Mutating a minibinder against an actinomycete antibiotic biosynthesis monooxygenase

The target was an antibiotic biosynthesis monooxygenase from Actinomycetes.

Target sequence: MPILHIEHSITDLDTWLTAFRKFAPAREQAGVLSADVYQPTTDPNYIWVNLHFATADAALQFRTFLMDVVWKSPEASPALAGTPRTEILTEVNF

Starting binder sequence: MSRRRRREEESESSEAALKIIPSFIKLFIVLIIIISGGGSEESIMKLVEDFVRFLRRQARGLSPEEARRILRLLERILRRAEREERQ

The predicted pose of the binder on its target:
């Protein structure tokens, strides 16, 4: 199952979480099935997000929407700092 | 003109537009609602412009008729945002 991985610096976690919760309906409309959110233990101003999709095409479409629309808007991404890094991932079983 | 051609054109064009446009339009409406409580008119208009550009990229694989429908819908959205800006 494809994963859209996103990581970037944030201004503060509370602001990021508030926006993240508000955008839950938008993620559902985009086809996000579930989300995992992490922070490095040594950097409270950084976020790691894995968004699970049914298809790689859905992940790619949502990534393009984030890059071209959401992340260009300070109001839609109020905690965004720096430039997001993204990857489309597949699970590797062992 | 054949009956098959007309029926297929109407069905395929409508279905393609309905699948692509409604999904992202709904997503964009949610985004506008979220930011309208704290966004400026200027930032909302920029967001709309970026969304229009995004949809035009998605429409590259669509028929000219489908692309025109998308563009007309986006123009209505932009005009509504401008009227709300003035109020």
């Amino acid at each position: 199952m494809p994963i859209l991985h996103i990581e970037h610096s944030i201004t503060d976690l509370d602001t990021w979480l508030t926006a993240f919760r508000k955008f839950a309906p938008a993620r559902e409309q985009a086809g996000v099935l579930s989300a995992d959110v992490y922070q490095p233990t040594t950097d409270p101003n950084y976020i790691w997000v894995n968004l699970h999709f049914a298809t790689a095409d859905a992940a790619l479409q949502f990534r393009t929407f984030l890059m071209d629309v959401v992340w260009k808007s300070p109001e839609a991404s109020p905690a965004l700092a720096g430039t997001p890094r993204t990857e489309i991932l597949t699970e590797v079983n062992f | 003109m054949s009956r098959r051609r007309r029926r297929e054109e109407e069905s395929e064009s409508s279905e393609a537009a309905l699948k692509i446009i409604p999904s992202f339009i709904k997503l964009f409406i949610v985004l506008i609602i979220i930011i309208s409580g704290g966004g400026s008119e200027e930032s909302i208009m920029k967001l709309v412009e970026d969304f229009v550009r995004f949809l035009r990229r998605q429409a590259r694989g669509l028929s000219p008729e489908e692309a025109r429908r998308i563009l007309r819908l986006l123009e209505r959205i932009l005009r509504r945002a401008e009227r709300e800006e003035r109020q």

All structures and binding outcomes here were predicted computationally, and none was measured.

Trial 1 introduced Ser2→Pro/Ile35→Phe/Asp50→Gly into the binder, with the predicted effect that binding got much weaker. Ile35 had rested against target Glu75 and Ala76, and Asp50 against target Val69, while Ser2 had no lasting contact. The variant could not be placed reliably on the target. A bulky ring might have crowded the target loop, or proline and glycine might have loosened the binder's helices. The starting design remained the parent sequence.

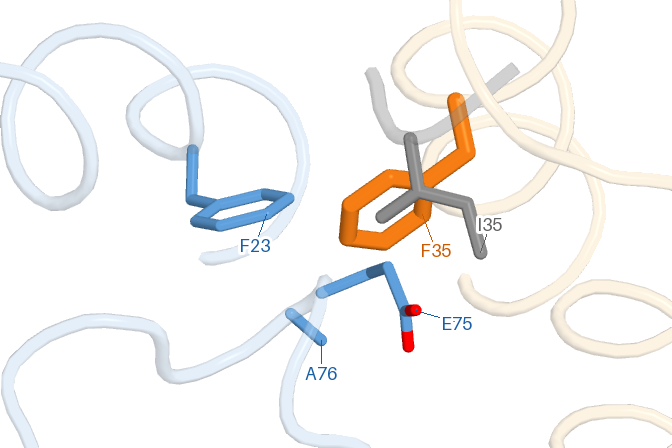
Ile35→Phe beside target Phe23, Glu75 and Ala76, with the old side chain gray, the new one orange and target residues blue. Throughout, dashed lines are the polar contacts of just the one model drawn; the text follows the consensus of the predictions, so the two can differ.

In trial 2, Arg57→His left predicted binding about unchanged. Arg57, on the binder's second helix, had formed a salt bridge with target Asp68, whereas the shorter, mostly neutral histidine found no steady partner. The bridge therefore seemed to contribute little. The mutation was not kept.

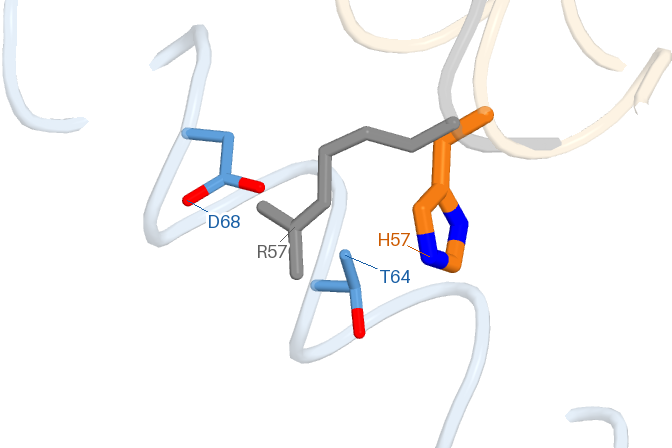
Arg57→His near target Thr64 and Asp68.

The Ser14→Val/Ser23→Arg/Asp50→Gly variant of trial 3 was predicted to bind better. On the first helix, Ser23 had only grazed target Gln29, but Arg23 hydrogen bonded to target Gln61 and the backbone of target Ala30. The neighbouring binder Pro22 gained a backbone hydrogen bond to target Gln29. Gly50 only brushed target Asp68 and Val69, and position 14 stayed out of contact. Arginine's reach and hydrogen bond donors offered a plausible explanation, although no mutation was tested alone. All three entered the parent sequence.

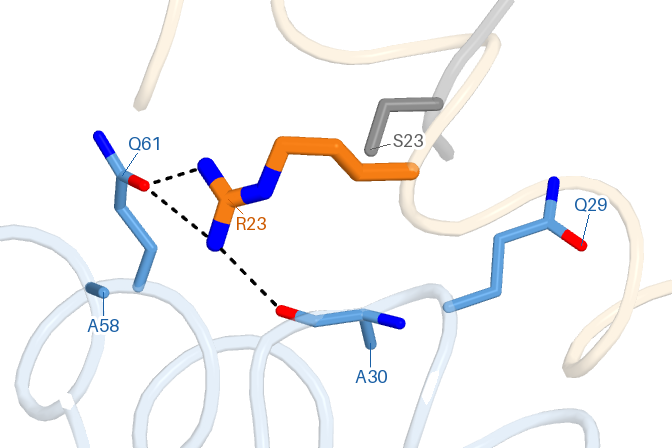
Ser23→Arg with target Gln29, Ala30, Ala58 and Gln61.

In the Phe54→Met variant of trial 4, the modelled interaction was greatly weakened. Phe54, on the second helix, had lain against target Thr64 and Phe65, and with methionine no dependable bound arrangement emerged. A flexible chain apparently could not replace the flat ring beside the target's own phenylalanine. Phe54 stayed.

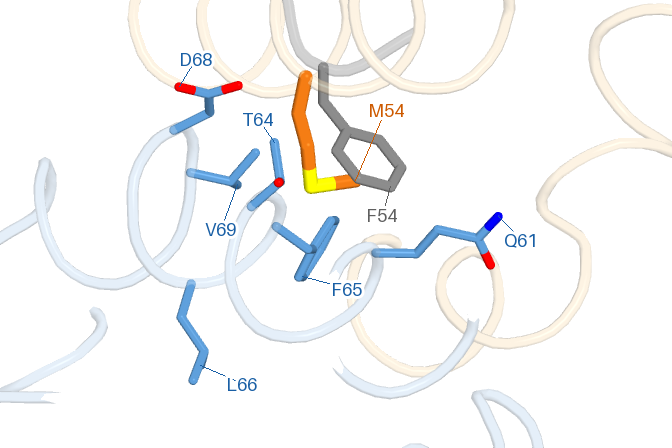
Phe54→Met laid onto the earlier design's pose, near target Thr64, Phe65, Asp68 and Val69.

The Phe54→Ile form of trial 5 was predicted to perform far worse than the parent sequence. The ring's contacts with target Thr64 and Phe65 again gave way to an uncertain placement. Isoleucine is strongly hydrophobic but short and branched, which suggested that this site depended on shape as well as hydrophobicity. It was discarded.

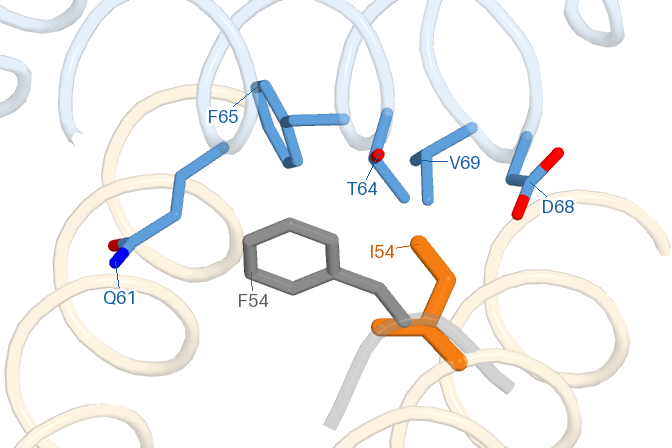
Phe54→Ile with target Gln61, Thr64, Phe65, Asp68 and Val69.

Following Phe51→Lys in trial 6, the computed complex was much less stable. Phe51, a helical turn from binder Phe54, had also leaned on target Phe65, and the lysine variant had no well-defined docking position. Burying a charge against that aromatic surface was probably costly, and the mutation was dropped.

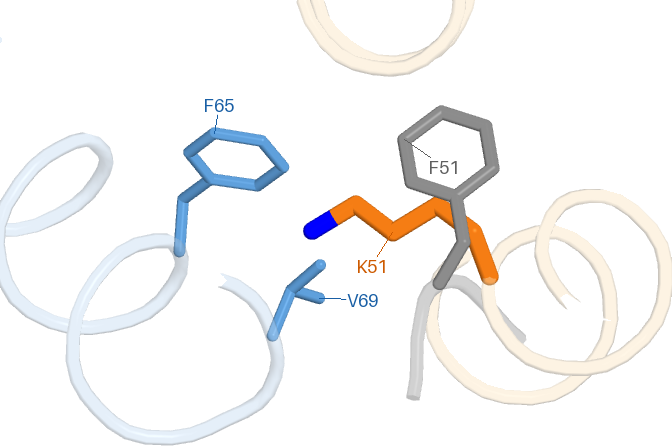
Phe51→Lys beside target Phe65 and Val69.

The expected effect of Phe24→Leu/Val30→Ile in trial 7 was much weaker binding. On the first helix, Phe24 had nestled among target Ala30, Gln61, Phe62 and Phe65, and Val30 had touched target Phe23. Both replacements were hydrophobic, yet no reliable complex resulted. Either the lost ring or the extra bulk at position 30 could have spoiled the fit. Neither was kept.

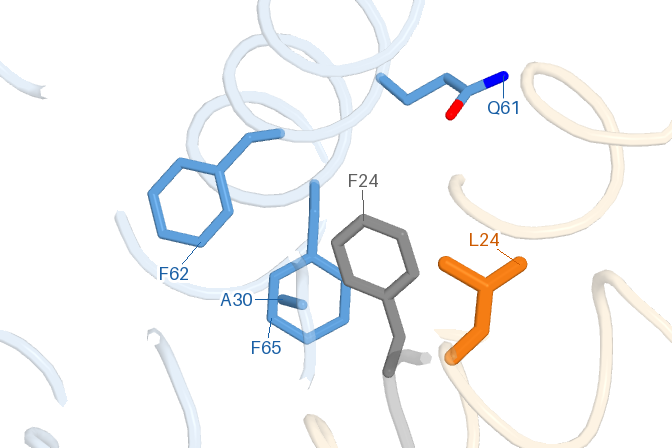
Phe24→Leu laid onto the earlier design's pose, among target Ala30, Gln61, Phe62 and Phe65.

In trial 8, Leu31→Met/Ser43→Gly/Gln58→Asp greatly weakened predicted binding. Leu31 had sat in a hydrophobic patch formed by target Phe23, Phe65, Val70 and Ala76. On the second helix, Ser43 had hydrogen bonded to target Glu75, and Gln58 had met target Gln61. With such widely spaced changes and no trustworthy placement, the loss could not be traced to any one mutation. The parent sequence stood.

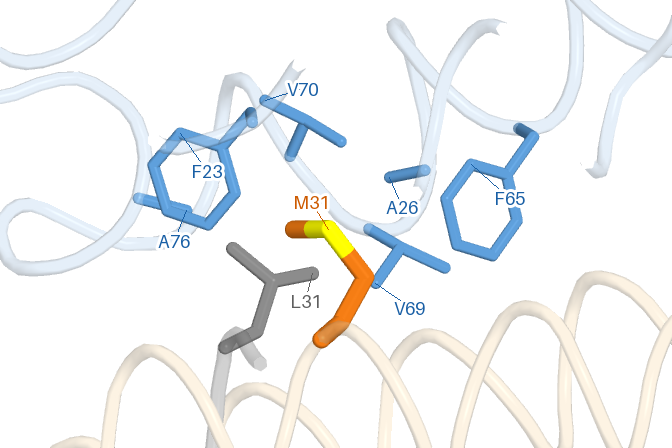
Leu31→Met amid target Phe23, Phe65, Val70 and Ala76.

The Ile35→Leu/Ser40→Thr variant of trial 9 was predicted to bind about equally well. Leu35 touched target Glu75 as isoleucine had, and position 40, in the binder's loop, remained without a steady contact. Binder Ile34 gained contact with target Glu75, and binder Leu47 and Phe51 with target Val69, to no evident benefit. These conservative mutations seemed tolerated but were not carried forward.

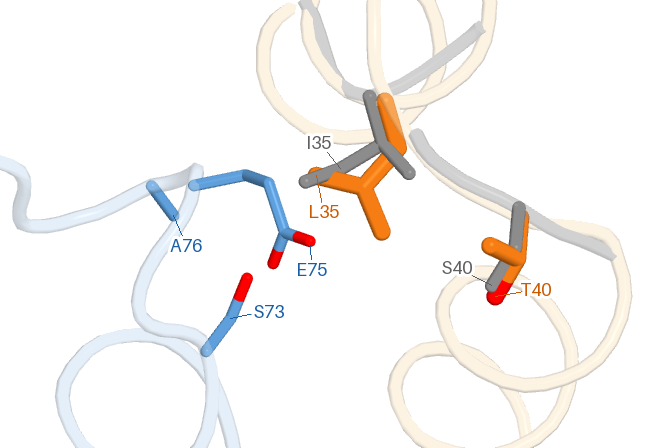
Ile35→Leu/Ser40→Thr with target Ser73, Glu75 and Ala76.

In the Arg23→Ile/Phe24→Glu/Leu27→Met variant of trial 10, the predicted interaction was severely weakened. Isoleucine could not supply arginine's side-chain hydrogen bonds, glutamate put a charge where Phe24 had met target Phe62 and Phe65, and methionine replaced a leucine lodged against target Phe23, Ala26, Phe62 and Phe65. No credible docking remained. The charge was a reasonable suspect, though not tested alone, and the set was rejected.

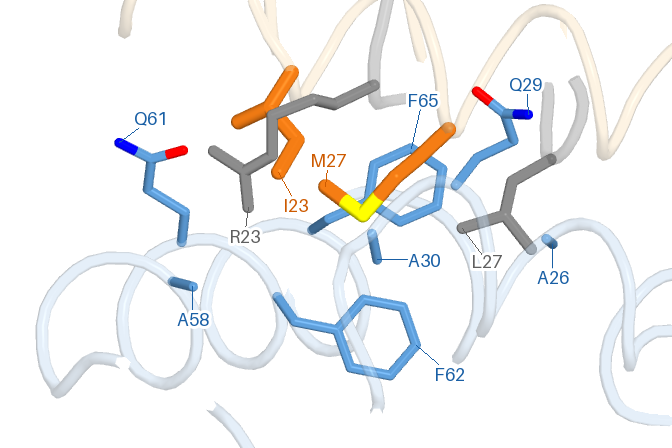
Leu27→Met and Arg23→Ile near target Ala26, Ala30, Gln61, Phe62 and Phe65.

The Phe28→Tyr/Gln58→Tyr form of trial 11 performed far worse than the parent sequence in the prediction. Phe28 had lightly touched target Phe65, and Gln58 had rested on target Gln61. The variant's position on the target was unresolved, so the contacts could not distinguish a poorly accommodated hydroxyl at 28 from an oversized ring at 58. Both were dropped.

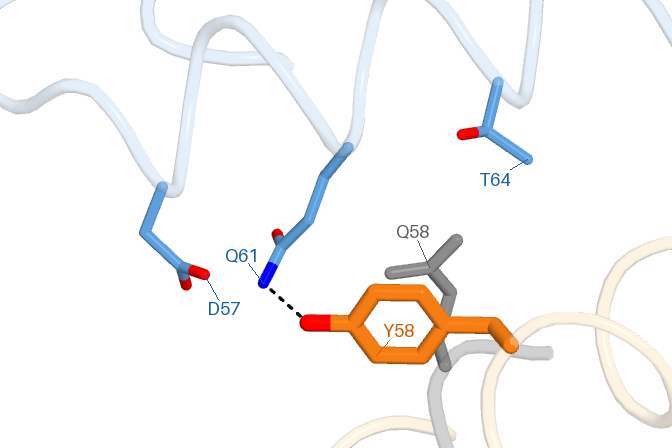
Gln58→Tyr beside target Asp57, Gln61 and Thr64.

Following Phe54→Tyr in trial 12, the modelled complex was far less stable. Tyrosine retained the ring that had met target Thr64 and Phe65, adding only a hydroxyl, yet the binder no longer settled in a clear position. Together with the methionine and isoleucine results, this implied a site closely matched to a plain nonpolar ring. Phe54 was retained.

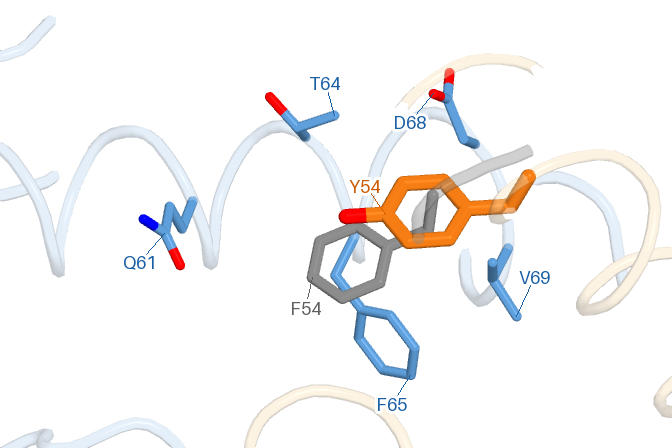
Phe54→Tyr near target Thr64, Phe65, Asp68 and Val69.

The predicted effect of Arg23→His/Leu27→Ile in trial 13 was that binding got much weaker. His23 merely skimmed target Gln29, giving up the hydrogen bonds to target Ala30 and Gln61, and binder Pro22 lost its bond to target Gln29. Ile27 still met target Ala26 and Phe65 but exchanged target Phe23 and Phe62 for Gln29 and Ala30. Lost hydrogen bonds, altered packing or both could have been responsible. Neither mutation was adopted.

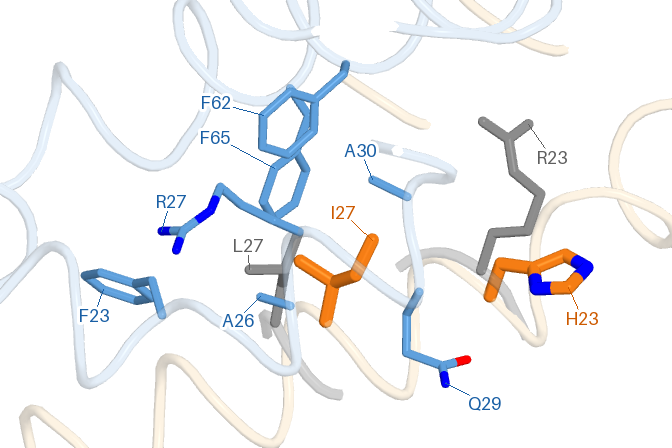
Leu27→Ile and Arg23→His with target Phe23, Ala26, Gln29, Ala30, Phe62 and Phe65.

In trial 14, Phe24→Ser/Lys26→Gln sharply weakened computed binding. Lys26 had stretched along target Pro25, Ala26 and Gln29, and Phe24 had filled the space beside target Phe62 and Phe65. The variant gave no convincing complex and was set aside. Small, polar serine probably left that space empty. Every replacement of Phe24 had fared badly, though always alongside other mutations.

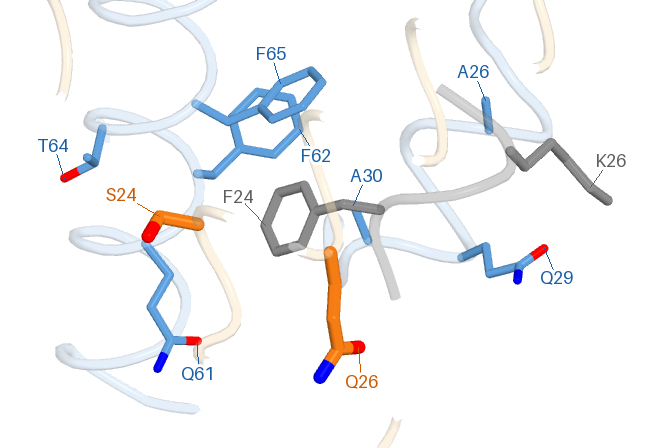
Phe24→Ser/Lys26→Gln laid onto the earlier design's pose, near target Ala26, Gln29, Phe62 and Phe65.

The Pro22→Ile/Arg53→Val variant of trial 15 was expected to bind better. Ile22 lost proline's backbone hydrogen bond to target Gln29, and Val53 only grazed target Asp68, whose backbone Arg53 had bonded. Binder Arg23 also lost its bonds to target Ala30. In exchange, binder Leu27 reached target Gln29 and Ala30, and binder Phe28 settled against target Phe65. The contacts alone did not explain the gain. Removing proline may have steadied the first helix, and removing arginine may have eased repulsion from target Lys72, which lay close to it in the starting design. Both mutations joined the parent sequence.

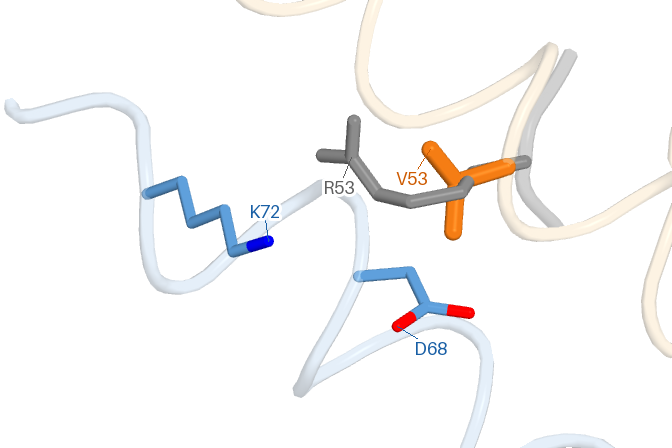
Arg53→Val beside target Asp68 and Lys72.

In the Ser40→Leu/Gly50→Ser variant of trial 16, the modelled interaction was greatly weakened. Position 40 still had no stable contact. Ser50 pressed on target Val69, which glycine had only brushed, and binder Arg57 lost contact with target Asp68. A side chain at 50 might have hindered close approach of the helices, but an effect of leucine on the binder's loop could not be excluded. The pair was discarded.

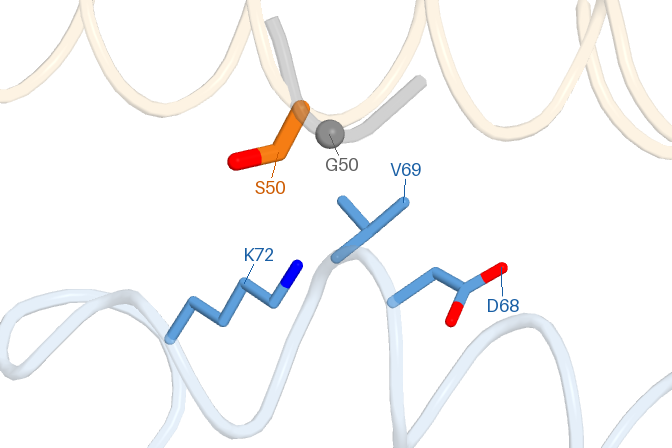
Gly50→Ser with target Asp68, Val69 and Lys72.

The Leu47→Phe form of trial 17 was computed to perform far worse than the parent sequence. Leu47, on the second helix, had fitted against target Val69 and Ser73, where a target helix gave way to a loop. The variant could not be docked with confidence, perhaps because the rigid ring was too large for that corner. Leu47 stayed.

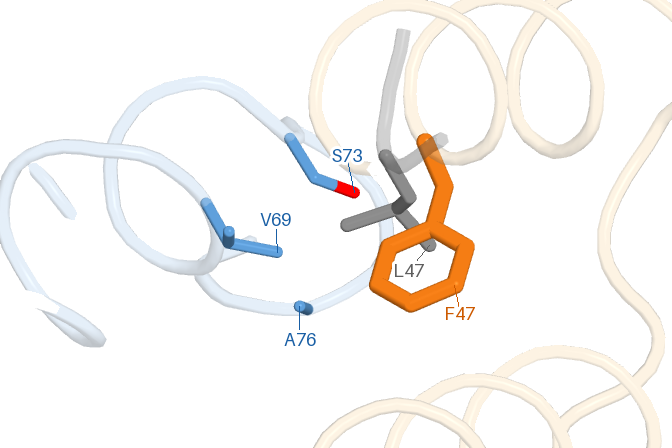
Leu47→Phe near target Val69, Ser73 and Ala76.

Following Leu27→Thr in trial 18, the predicted complex was more stable. Leucine had contacted target Ala26, Gln29, Ala30, Phe62 and Phe65. Threonine kept the packing with target Ala26 and Phe65 and hydrogen bonded to the backbone of target Ala30, which binder Phe24 also touched again. A small side chain bearing both a methyl and a hydroxyl seemed to suit this meeting of nonpolar surface and accessible backbone. Thr27 was carried forward.

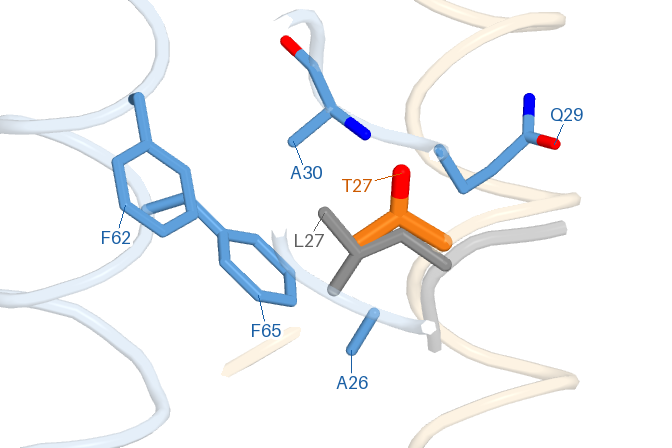
Leu27→Thr among target Ala26, Gln29, Ala30, Phe62 and Phe65.

The expected effect of Ile25→Leu/Phe54→Met in trial 19 was much weaker binding. Position 25 had no steady contact before or after. Met54 touched target Thr64, Phe65 and Asp68 as phenylalanine had, and also target Val69. On the first helix, Val30 gained target Gln29, but Arg23 and Phe24 slipped from target Ala30, and Phe24 from target Phe62. Given trial 4, methionine was the likelier cause, apparently reaching the same neighbours without matching the ring's fit. Neither mutation was kept.

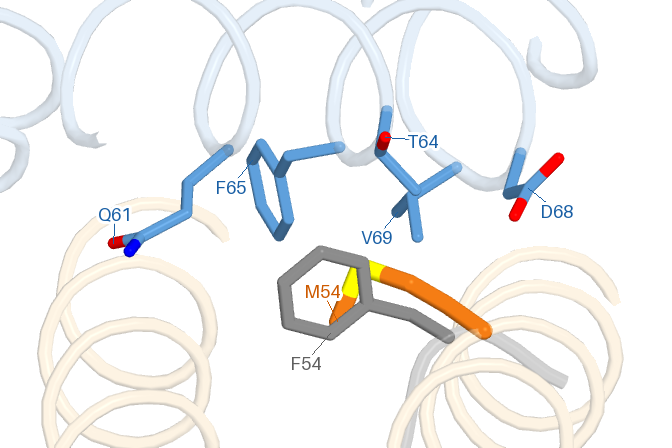
Phe54→Met with target Gln61, Thr64, Phe65, Asp68 and Val69.

The best design overall came from trial 18. It carried Ser14→Val/Pro22→Ile/Ser23→Arg/Leu27→Thr/Asp50→Gly/Arg53→Val and was predicted to bind far better than the starting design.

Final binder sequence: MSRRRRREEESESVEAALKIIIRFIKTFIVLIIIISGGGSEESIMKLVEGFVVFLRRQARGLSPEEARRILRLLERILRRAEREERQ

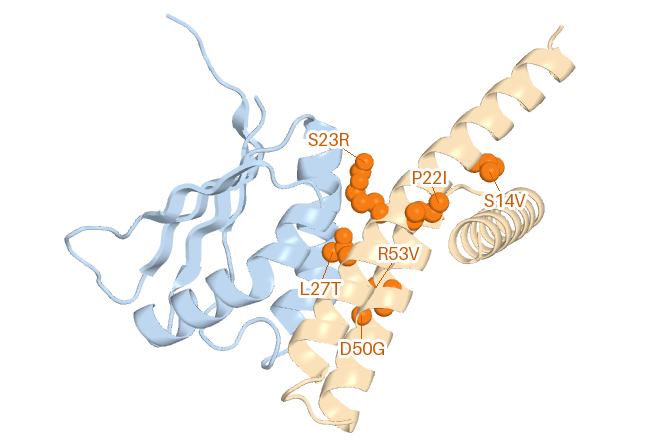
The whole final complex, with the target pale blue, the binder pale orange and side chains that differ from the start as orange spheres.

The predictions favored a hydrophobic binder face built around target Phe65, with phenylalanines at binder positions 24, 28, 51 and 54. The evidence was firmest at 54, where methionine, isoleucine and tyrosine each fared badly alone, and at 51, which did not tolerate lysine. Aliphatic residues extended this face, with binder Leu31, Ile34 and Ile35 against target Phe23, and binder Leu47 against target Val69 and Ser73. Leucine also appeared acceptable at 35.

Beside that core, the predictions favored hydrogen bonds from binder Thr27 to the backbone of target Ala30 and from binder Arg23 to target Gln61. Only Thr27 was shown to help by itself, since Arg23, Gly50, Ile22 and Val53 arrived in combinations. The salt bridge from binder Arg57 to target Asp68 appeared dispensable in the starting design. The predictions argued against placing charges in the hydrophobic face, replacing its phenylalanines even with similar residues and putting a ring at 47, and more tentatively against restoring a side chain at 50.